Biochemist: The target is an HTH merR-type domain-containing protein from Rhodobacterales.

Target sequence: MNPIIDSTLNGIFSASEVSNLTGARPESVQNWIKRKLIVGHRKIEGGGSQGKHRRFTFFNVMEIAVAQTLMDMHMGAKEAFAAAAQFAHFTGGGEVFGLPEREAALPFHHRHGDTIFGVAADRTFEELWDAGSNYDTYGKLRRHLGSEHFLTVNASEVFNTVCARMQYHPFEVLDAAYPKDAKL

Starting minibinder: MEEIDRLERIAILRFLEQQLNIAEDLDDDDVPEFLESLQKRLTKFAKRLGLDKLAKKVDKKFEKIYNKNGSPTPDDAKKLIEEIVEIIEKE

Modelled complex:
């Protein structure tokens, strides 16, 4: 049992907490729930009258945070949530791509640099970037997205902001989530 | 019932479409690792959302390919992904 993981990755959050953590307006969060845009929405349905409160997971928090960033760049909500779900609910990376493993809703461990989430029409891909490294971030994103047109989200910065708002240091969360990387 | 809902279906079908594209470019030597990773990703998603029946159906499909004589090929991986897509669409 790791108390950092229990409070972050295993955490359960109210609609008010989700709004505070993601920066999304409360009315927007309610609208997206009603429109059934959030993965697992049936499990967060509740709330409204009669004292029932909605229960969001950390995966939902990151899904909403990433979707909000995409919508700030004028992506439509359905498309933004469809893309964000790929980051938030599925793992990524792996040796096939010359990348470390990435856990759902998390960037790669910070030792590898920043995680850049690329979004094209109906494809997504996560790549590494670091100013002092020779990563071919743009070339790999273009290749895997199959497009010369795509949006990028610095998922590490999104995650760092969410962690800071939860009053946890993002590196401590990533060390707990990626013990192999933390030991190096 | 632990039934996959519409949005969950859309998310996993999009994920599988991307995996199919990856499988088209796989080297033969990468196929076993790709399949192990794909199985883990699918079952983690299903279990996290309380879709235990889906996780079991997925595991059975992977068990069949692991029990096949010889090493799986990229075409075997593509066919497996297509079979899983059919499961998801019929749920």
């Amino acid at each position: 049992m790791n108390p950092i993981i229990d409070s972050t990755l295993n955490g359960i959050f109210s609609a008010s907490e989700v709004s505070n953590l993601t920066g999304a307006r409360p009315e927007s969060v309610q609208n997206w729930i009603k429109r059934k845009l959030i993965v697992g929405h049936r499990k967060i349905e509740g709330g409204g009258s009669q004292g029932k409160h909605r229960r969001f997971t950390f995966f939902n928090v990151m899904e909403i945070a990433v979707a909000q960033t995409l919508m700030d760049m004028h992506m439509g909500a359905k498309e933004a949530f469809a893309a964000a779900a790929q980051f938030a609910h599925f793992t990524g990376g792996g040796e096939v791509f010359g990348l470390p493993e990435r856990e759902a809703a998390l960037p790669f461990h910070h030792r590898h640099g920043d995680t850049i989430f690329g979004v094209a029409a109906d494809r997504t891909f996560e790549e590494l970037w670091d100013a002092g490294s020779n990563y071919d971030t743009y070339g790999k994103l273009r290749r895997h997205l199959g497009s010369e047109h795509f949006l990028t989200v610095n998922a590490s910065e999104v995650f760092n902001t969410v962690c800071a708002r939860m009053q946890y240091h993002p590196f401590e969360v990533l060390d707990a989530a990626y013990p192999k990387d933390a030991k190096l | 019932m632990e039934e996959i809902d519409r949005l969950e279906r859309i998310a996993i079908l999009r994920f599988l479409e991307q995996q199919l594209n990856i499988a088209e470019d796989l080297d033969d030597d990468d196929v076993p690792e790709f399949l192990e990773s794909l199985q883990k990703r699918l079952t983690k998603f299903a279990k996290r959302l309380g879709l235990d029946k889906l996780a079991k159906k997925v595991d059975k499909k992977f068990e069949k390919i692991y029990n096949k004589n010889g090493s799986p090929t990229p075409d075997d991986a593509k066919k497996l992904i297509e079979e899983i897509v059919e499961i998801i669409e019929k749920e």

Structural biologist: All the structures and binding outcomes we discuss are computed predictions, not measurements.

Biochemist: The first round puts A11G and F45H into the binder. What happens?

Structural biologist: A large predicted loss. Gly11 keeps the backbone hydrogen bond to the target's Gln86 but lacks the methyl group that rests on its Phe90. His45 still meets Phe90 and hydrogen-bonds to the backbone of target Thr91, yet gives up the packing against nearby His89. Both substitutions remove nonpolar surface, and glycine also tends to destabilize helices, so either could be responsible.

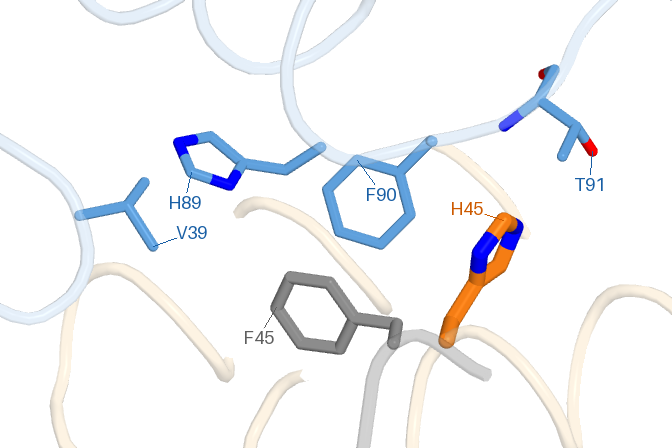
F45H beside target His89, Phe90 and Thr91, with the old side chain gray, the new one orange and target residues blue. Here and below, any dashes link polar atoms that lie close in one sampled model; the text goes by what most predictions agree on, which may be fewer bonds.

Biochemist: What about R14L and R41L on the starting design?

Structural biologist: That is a far poorer predicted binder. In the incumbent, our best design so far, Arg14 on the first helix lies against target Gln86, while Arg41 on the second hydrogen-bonds to target Thr91 and the Gly93 backbone. Leucine's side chain cannot make such bonds. The variant cannot be placed reliably on the target, though, so there are no new contacts to interpret.

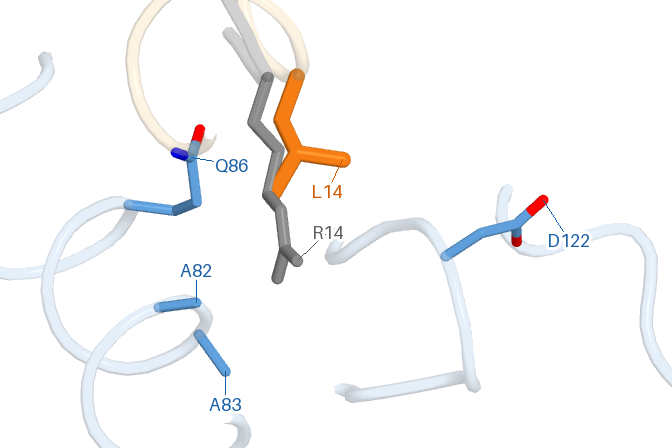
R14L with target Ala82, Ala83, Gln86 and Asp122.

Biochemist: How do D5Y and R48H fare?

Structural biologist: They bring a large predicted loss. Tyr5, in the binder's opening loop, settles against target Arg42. His48 stays on target Phe59, but hydrogen-bonds to target His89 through that residue's side chain, whereas arginine reaches its backbone. The binder's Ile12 also loses target Phe90, and Arg41 lets go of target Gly92 and Gly93. The fit along this loop may be disturbed.

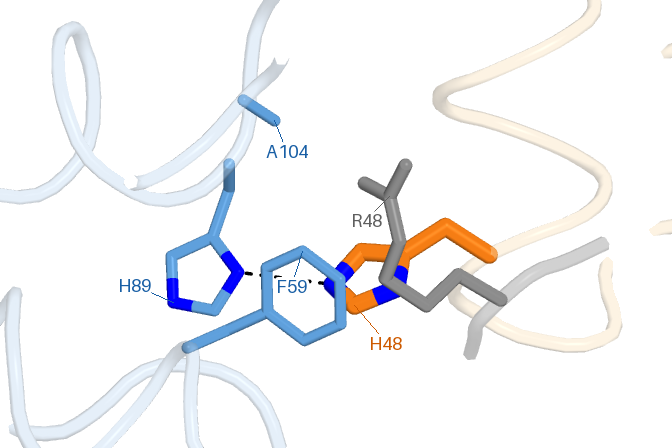
R48H among target Phe59, His89 and Ala104.

Biochemist: And R41K with G50K?

Structural biologist: Predicted binding is essentially unchanged, so the incumbent stays. Lys41 leans on target Thr91 without arginine's hydrogen bonds, which suggests those bonds are dispensable. Binder position 50, in a loop, has no lasting contact with the target before or after.

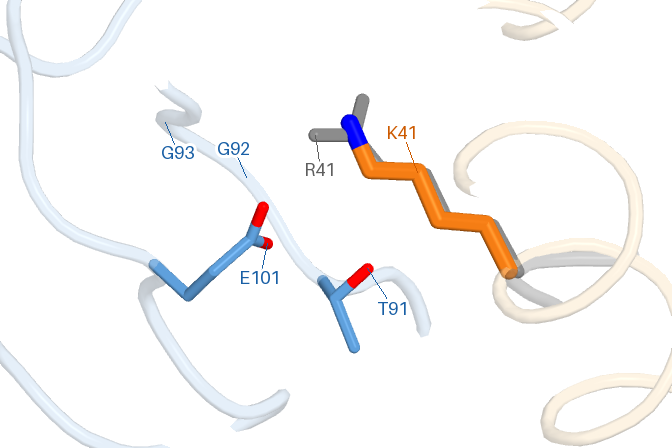
R41K near target Thr91, Gly92, Gly93 and Glu101.

Biochemist: What comes of E8V and L26E?

Structural biologist: A much poorer predicted binder, and the contacts hardly explain it. With either side chain, binder position 8 only grazes target Val39 and Gly40, and position 26 only grazes target Val96. The binder's Ile12 comes away from target Phe90, but that need not be the cause.

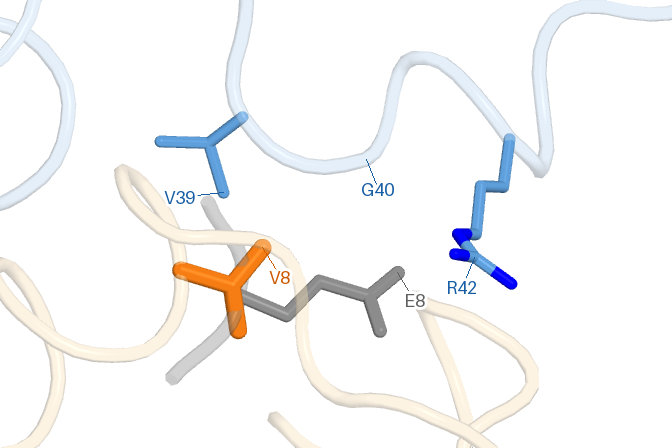
E8V beside target Val39, Gly40 and Arg42.

Biochemist: The next round pairs E33Y with R41H.

Structural biologist: The prediction stays about level. On the second helix, Tyr33 removes a negative charge close to target Glu95 and hydrogen-bonds to target Glu101. The binder's His41 keeps a hydrogen bond to target Thr91 but no longer reaches Gly92 or Gly93. The effects may cancel, or both may be small. Neither substitution is kept.

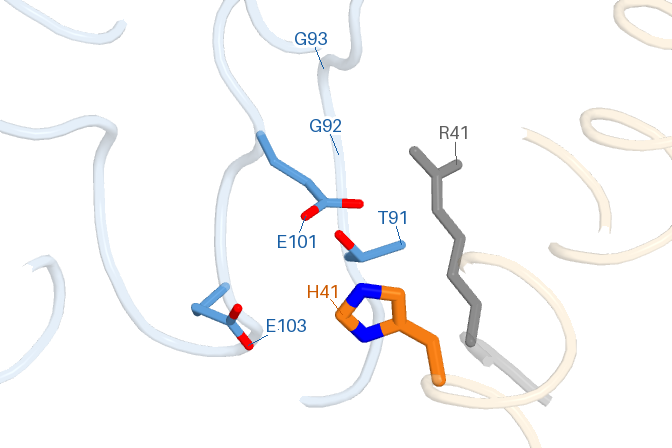
R41H with target Thr91, Gly92, Gly93 and Glu101.

Biochemist: What do A11L and N21F do?

Structural biologist: They give a predicted gain, and both enter the incumbent. Leu11 retains the backbone hydrogen bond to target Gln86 and extends to Ala82 and Ala85 on the same target helix. Where Asn21 merely brushes target Arg123, Phe21 lies against it, along with target His144 and Gly146. The binder's Asp5 also gains a salt bridge to target Arg42. Larger nonpolar side chains on the first helix probably bury more surface, though I cannot divide the credit.

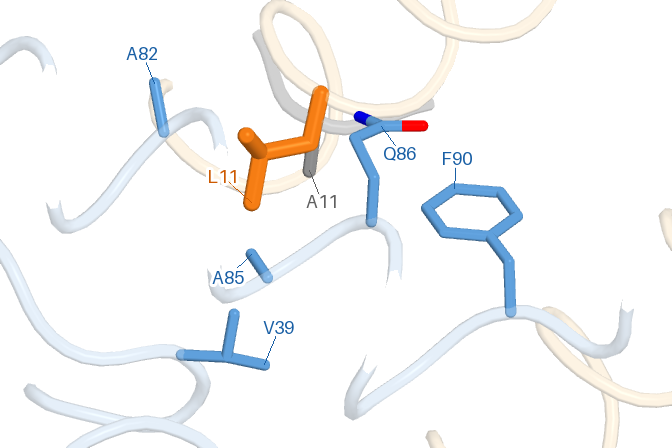
A11L amid target Ala82, Ala85, Gln86 and Phe90.

Biochemist: On that new incumbent, what about I4L and F21W?

Structural biologist: A predicted loss. Trp21 keeps target Arg123 but loses His144 and Gly146, perhaps because the larger ring fits that spot less well. Binder position 4 goes from skimming target Arg42 to having no stable contact, so I suspect the tryptophan more. Phe21 stays.

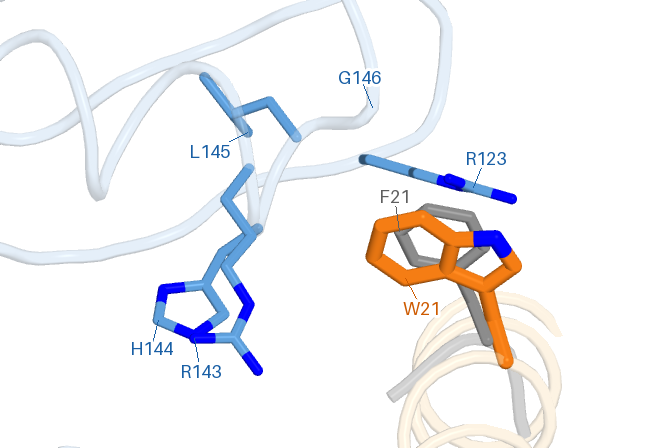
F21W beside target Arg123, His144 and Gly146.

Biochemist: How about R14K and D25Q?

Structural biologist: There is no real change in predicted binding. The incumbent's Arg14 touches target Ala82 and Asp122; lysine keeps the positive charge and the Ala82 contact. Binder position 25 stays at the fringe of target Arg143, charged or not. The incumbent stands.

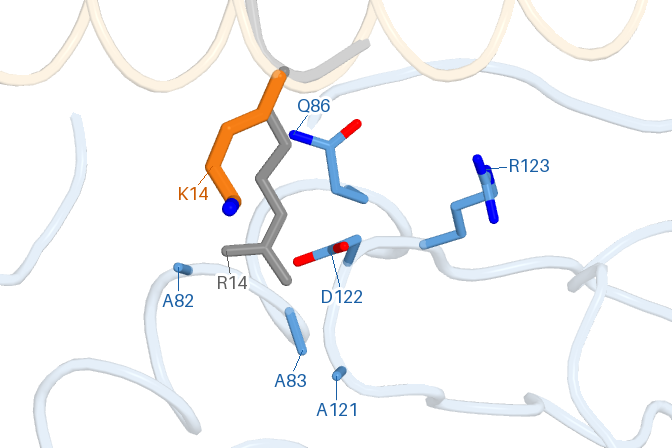
R14K near target Ala82, Gln86 and Asp122.

Biochemist: And F15Y together with F45L?

Structural biologist: The pair makes a poorer predicted binder. Tyr15 still rests on target Phe90, and Leu45 on target His89 and Phe90, so their contacts offer little explanation. Elsewhere, the binder's Leu11 shifts and its Asp30 leaves target Val96. Burying tyrosine's hydroxyl could be costly, but that is conjecture.

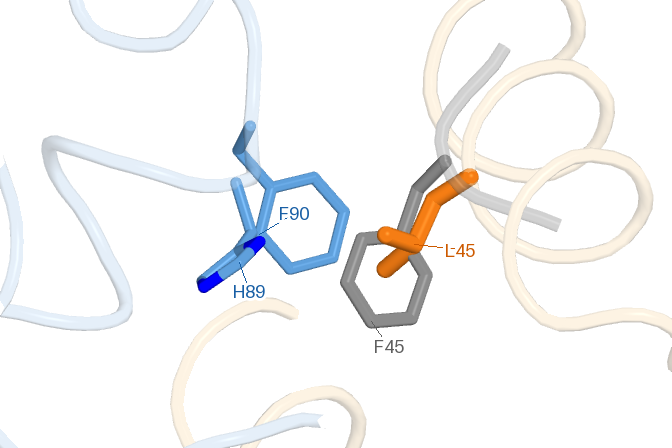
F45L with target His89 and Phe90.

Biochemist: What follows from I12F and R14V?

Structural biologist: A loss in predicted binding. Despite its size, Phe12 makes only glancing contact with target Phe90, just as isoleucine does. Val14 gives up arginine's packing against target Ala82 and Asp122. Since lysine is tolerated here, while the pairs containing leucine or valine lose, I infer that a long, positive side chain suits the neighborhood of the acidic Asp122.

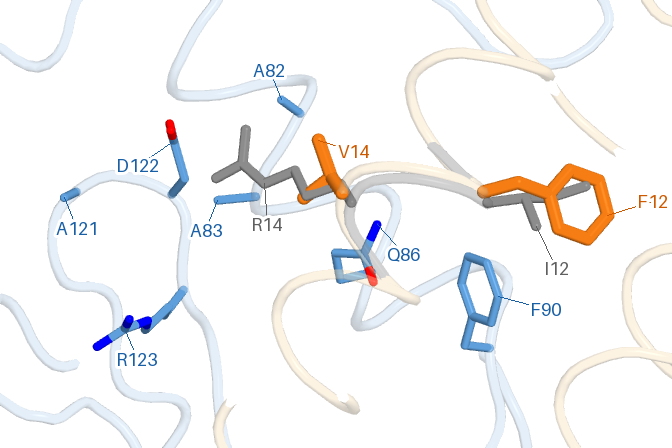
R14V and I12F with target Ala82, Gln86, Phe90 and Asp122.

Biochemist: What happens with E33K and F45V?

Structural biologist: We get a better predicted binder, which becomes the incumbent. Glu33 holds a negative charge beside target Glu95; Lys33 forms a salt bridge with it, although a hydrogen bond to the backbone of target Val96 goes. Val45 preserves the packing on target His89 and Phe90, while the binder's Leu11 trades target Ala82 for Val39 and Phe90. Turning repulsion into attraction is a plausible reason, but the repacking may contribute too.

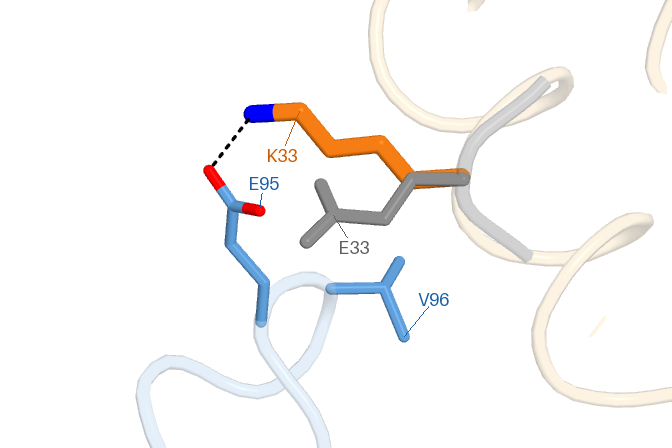
E33K next to target Glu95 and Val96.

Biochemist: From there, what do F15W and V45A do?

Structural biologist: They cause a large predicted loss. Trp15 stays on target Phe90 and adds hydrogen bonding to Thr91, but Ala45 no longer reaches target His89. The binder's Leu7 also slips off target Leu37 and Ile38, and Leu11 off target Val39. The bulky ring may displace the first helix, or alanine may leave a gap. New hydrogen bonds apparently do not make up for the lost packing.

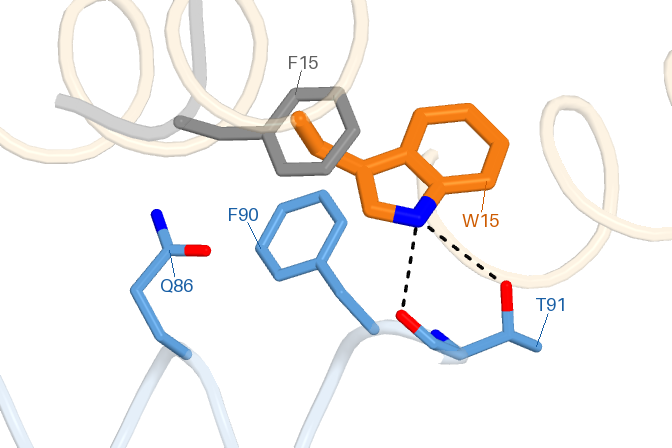
F15W beside target Gln86, Phe90 and Thr91.

Biochemist: What about I4L again, now with Q18N?

Structural biologist: Predicted binding holds steady, and neither is adopted. Binder position 4 has no consistent partner either way. Asn18 lies against target Arg123 as glutamine does, while its hydrogen bond moves from the backbone of target His144 to that of Thr124. Either amide seems able to find a partner here.

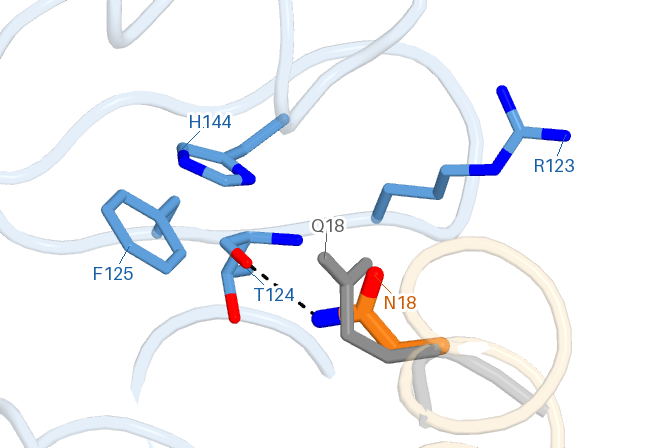
Q18N among target Arg123, Thr124, Phe125 and His144.

Biochemist: And I22L with K56R?

Structural biologist: It is a comparable predicted binder, so the incumbent remains. Leu22 keeps target Phe97 and adds Phe125 and His144, while the binder's Lys44 loses target Thr91. Position 56, on the binder's third helix, makes no persistent contact as either residue. A wider set of contacts need not improve the prediction.

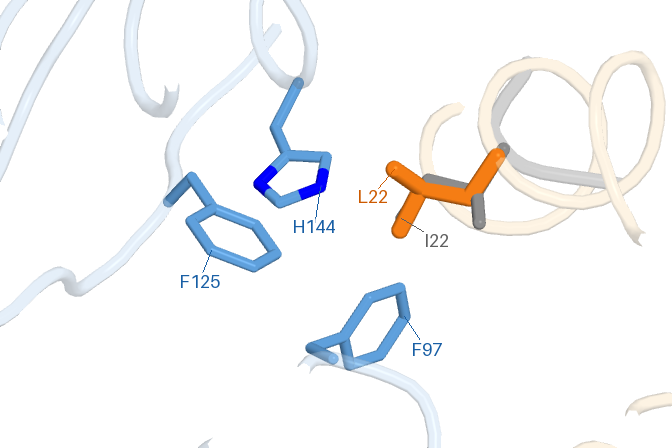
I22L with target Phe97, Phe125 and His144.

Biochemist: Which design comes out best overall?

Structural biologist: The one carrying A11L, N21F, E33K and F45V. It is a far better predicted binder than the start, with a confidently modelled interface.

Its sequence: MEEIDRLERILILRFLEQQLFIAEDLDDDDVPKFLESLQKRLTKVAKRLGLDKLAKKVDKKFEKIYNKNGSPTPDDAKKLIEEIVEIIEKE

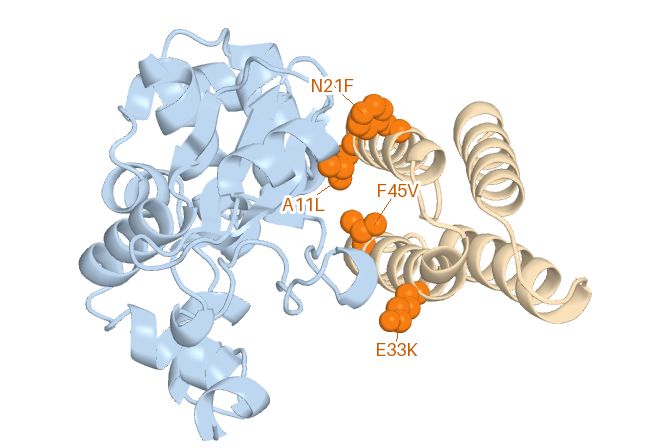
The final complex, with the target pale blue, the binder pale orange and side chains that differ from the start as orange spheres.

Biochemist: So what does this target want from a binder?

Structural biologist: The predictions favor a nonpolar center, with binder Leu11, Phe15 and Val45 gathered around target Phe90. To one side, Leu7 covers the target's Leu37 to Val39. To the other, Phe21 meets target Arg123, His144 and Gly146, and isoleucine or leucine at 22 meets target Phe97.

Around that packing, they favor complementary charges: binder Asp5 for target Arg42, Lys33 for Glu95, and Lys44 for Glu103. They also support arginine or lysine at binder position 14, an amide at 18, and Arg48 reaching the backbone of target His89. Position 41 appears to accept arginine, lysine or histidine beside target Thr91.

Because the substitutions come in pairs, the warnings are inferences. The predictions discourage glycine at 11, rings larger than phenylalanine's at 15 or 21, tyrosine at 15, aliphatic residues at 14, histidine or alanine at 45, and an acidic side chain facing target Glu95.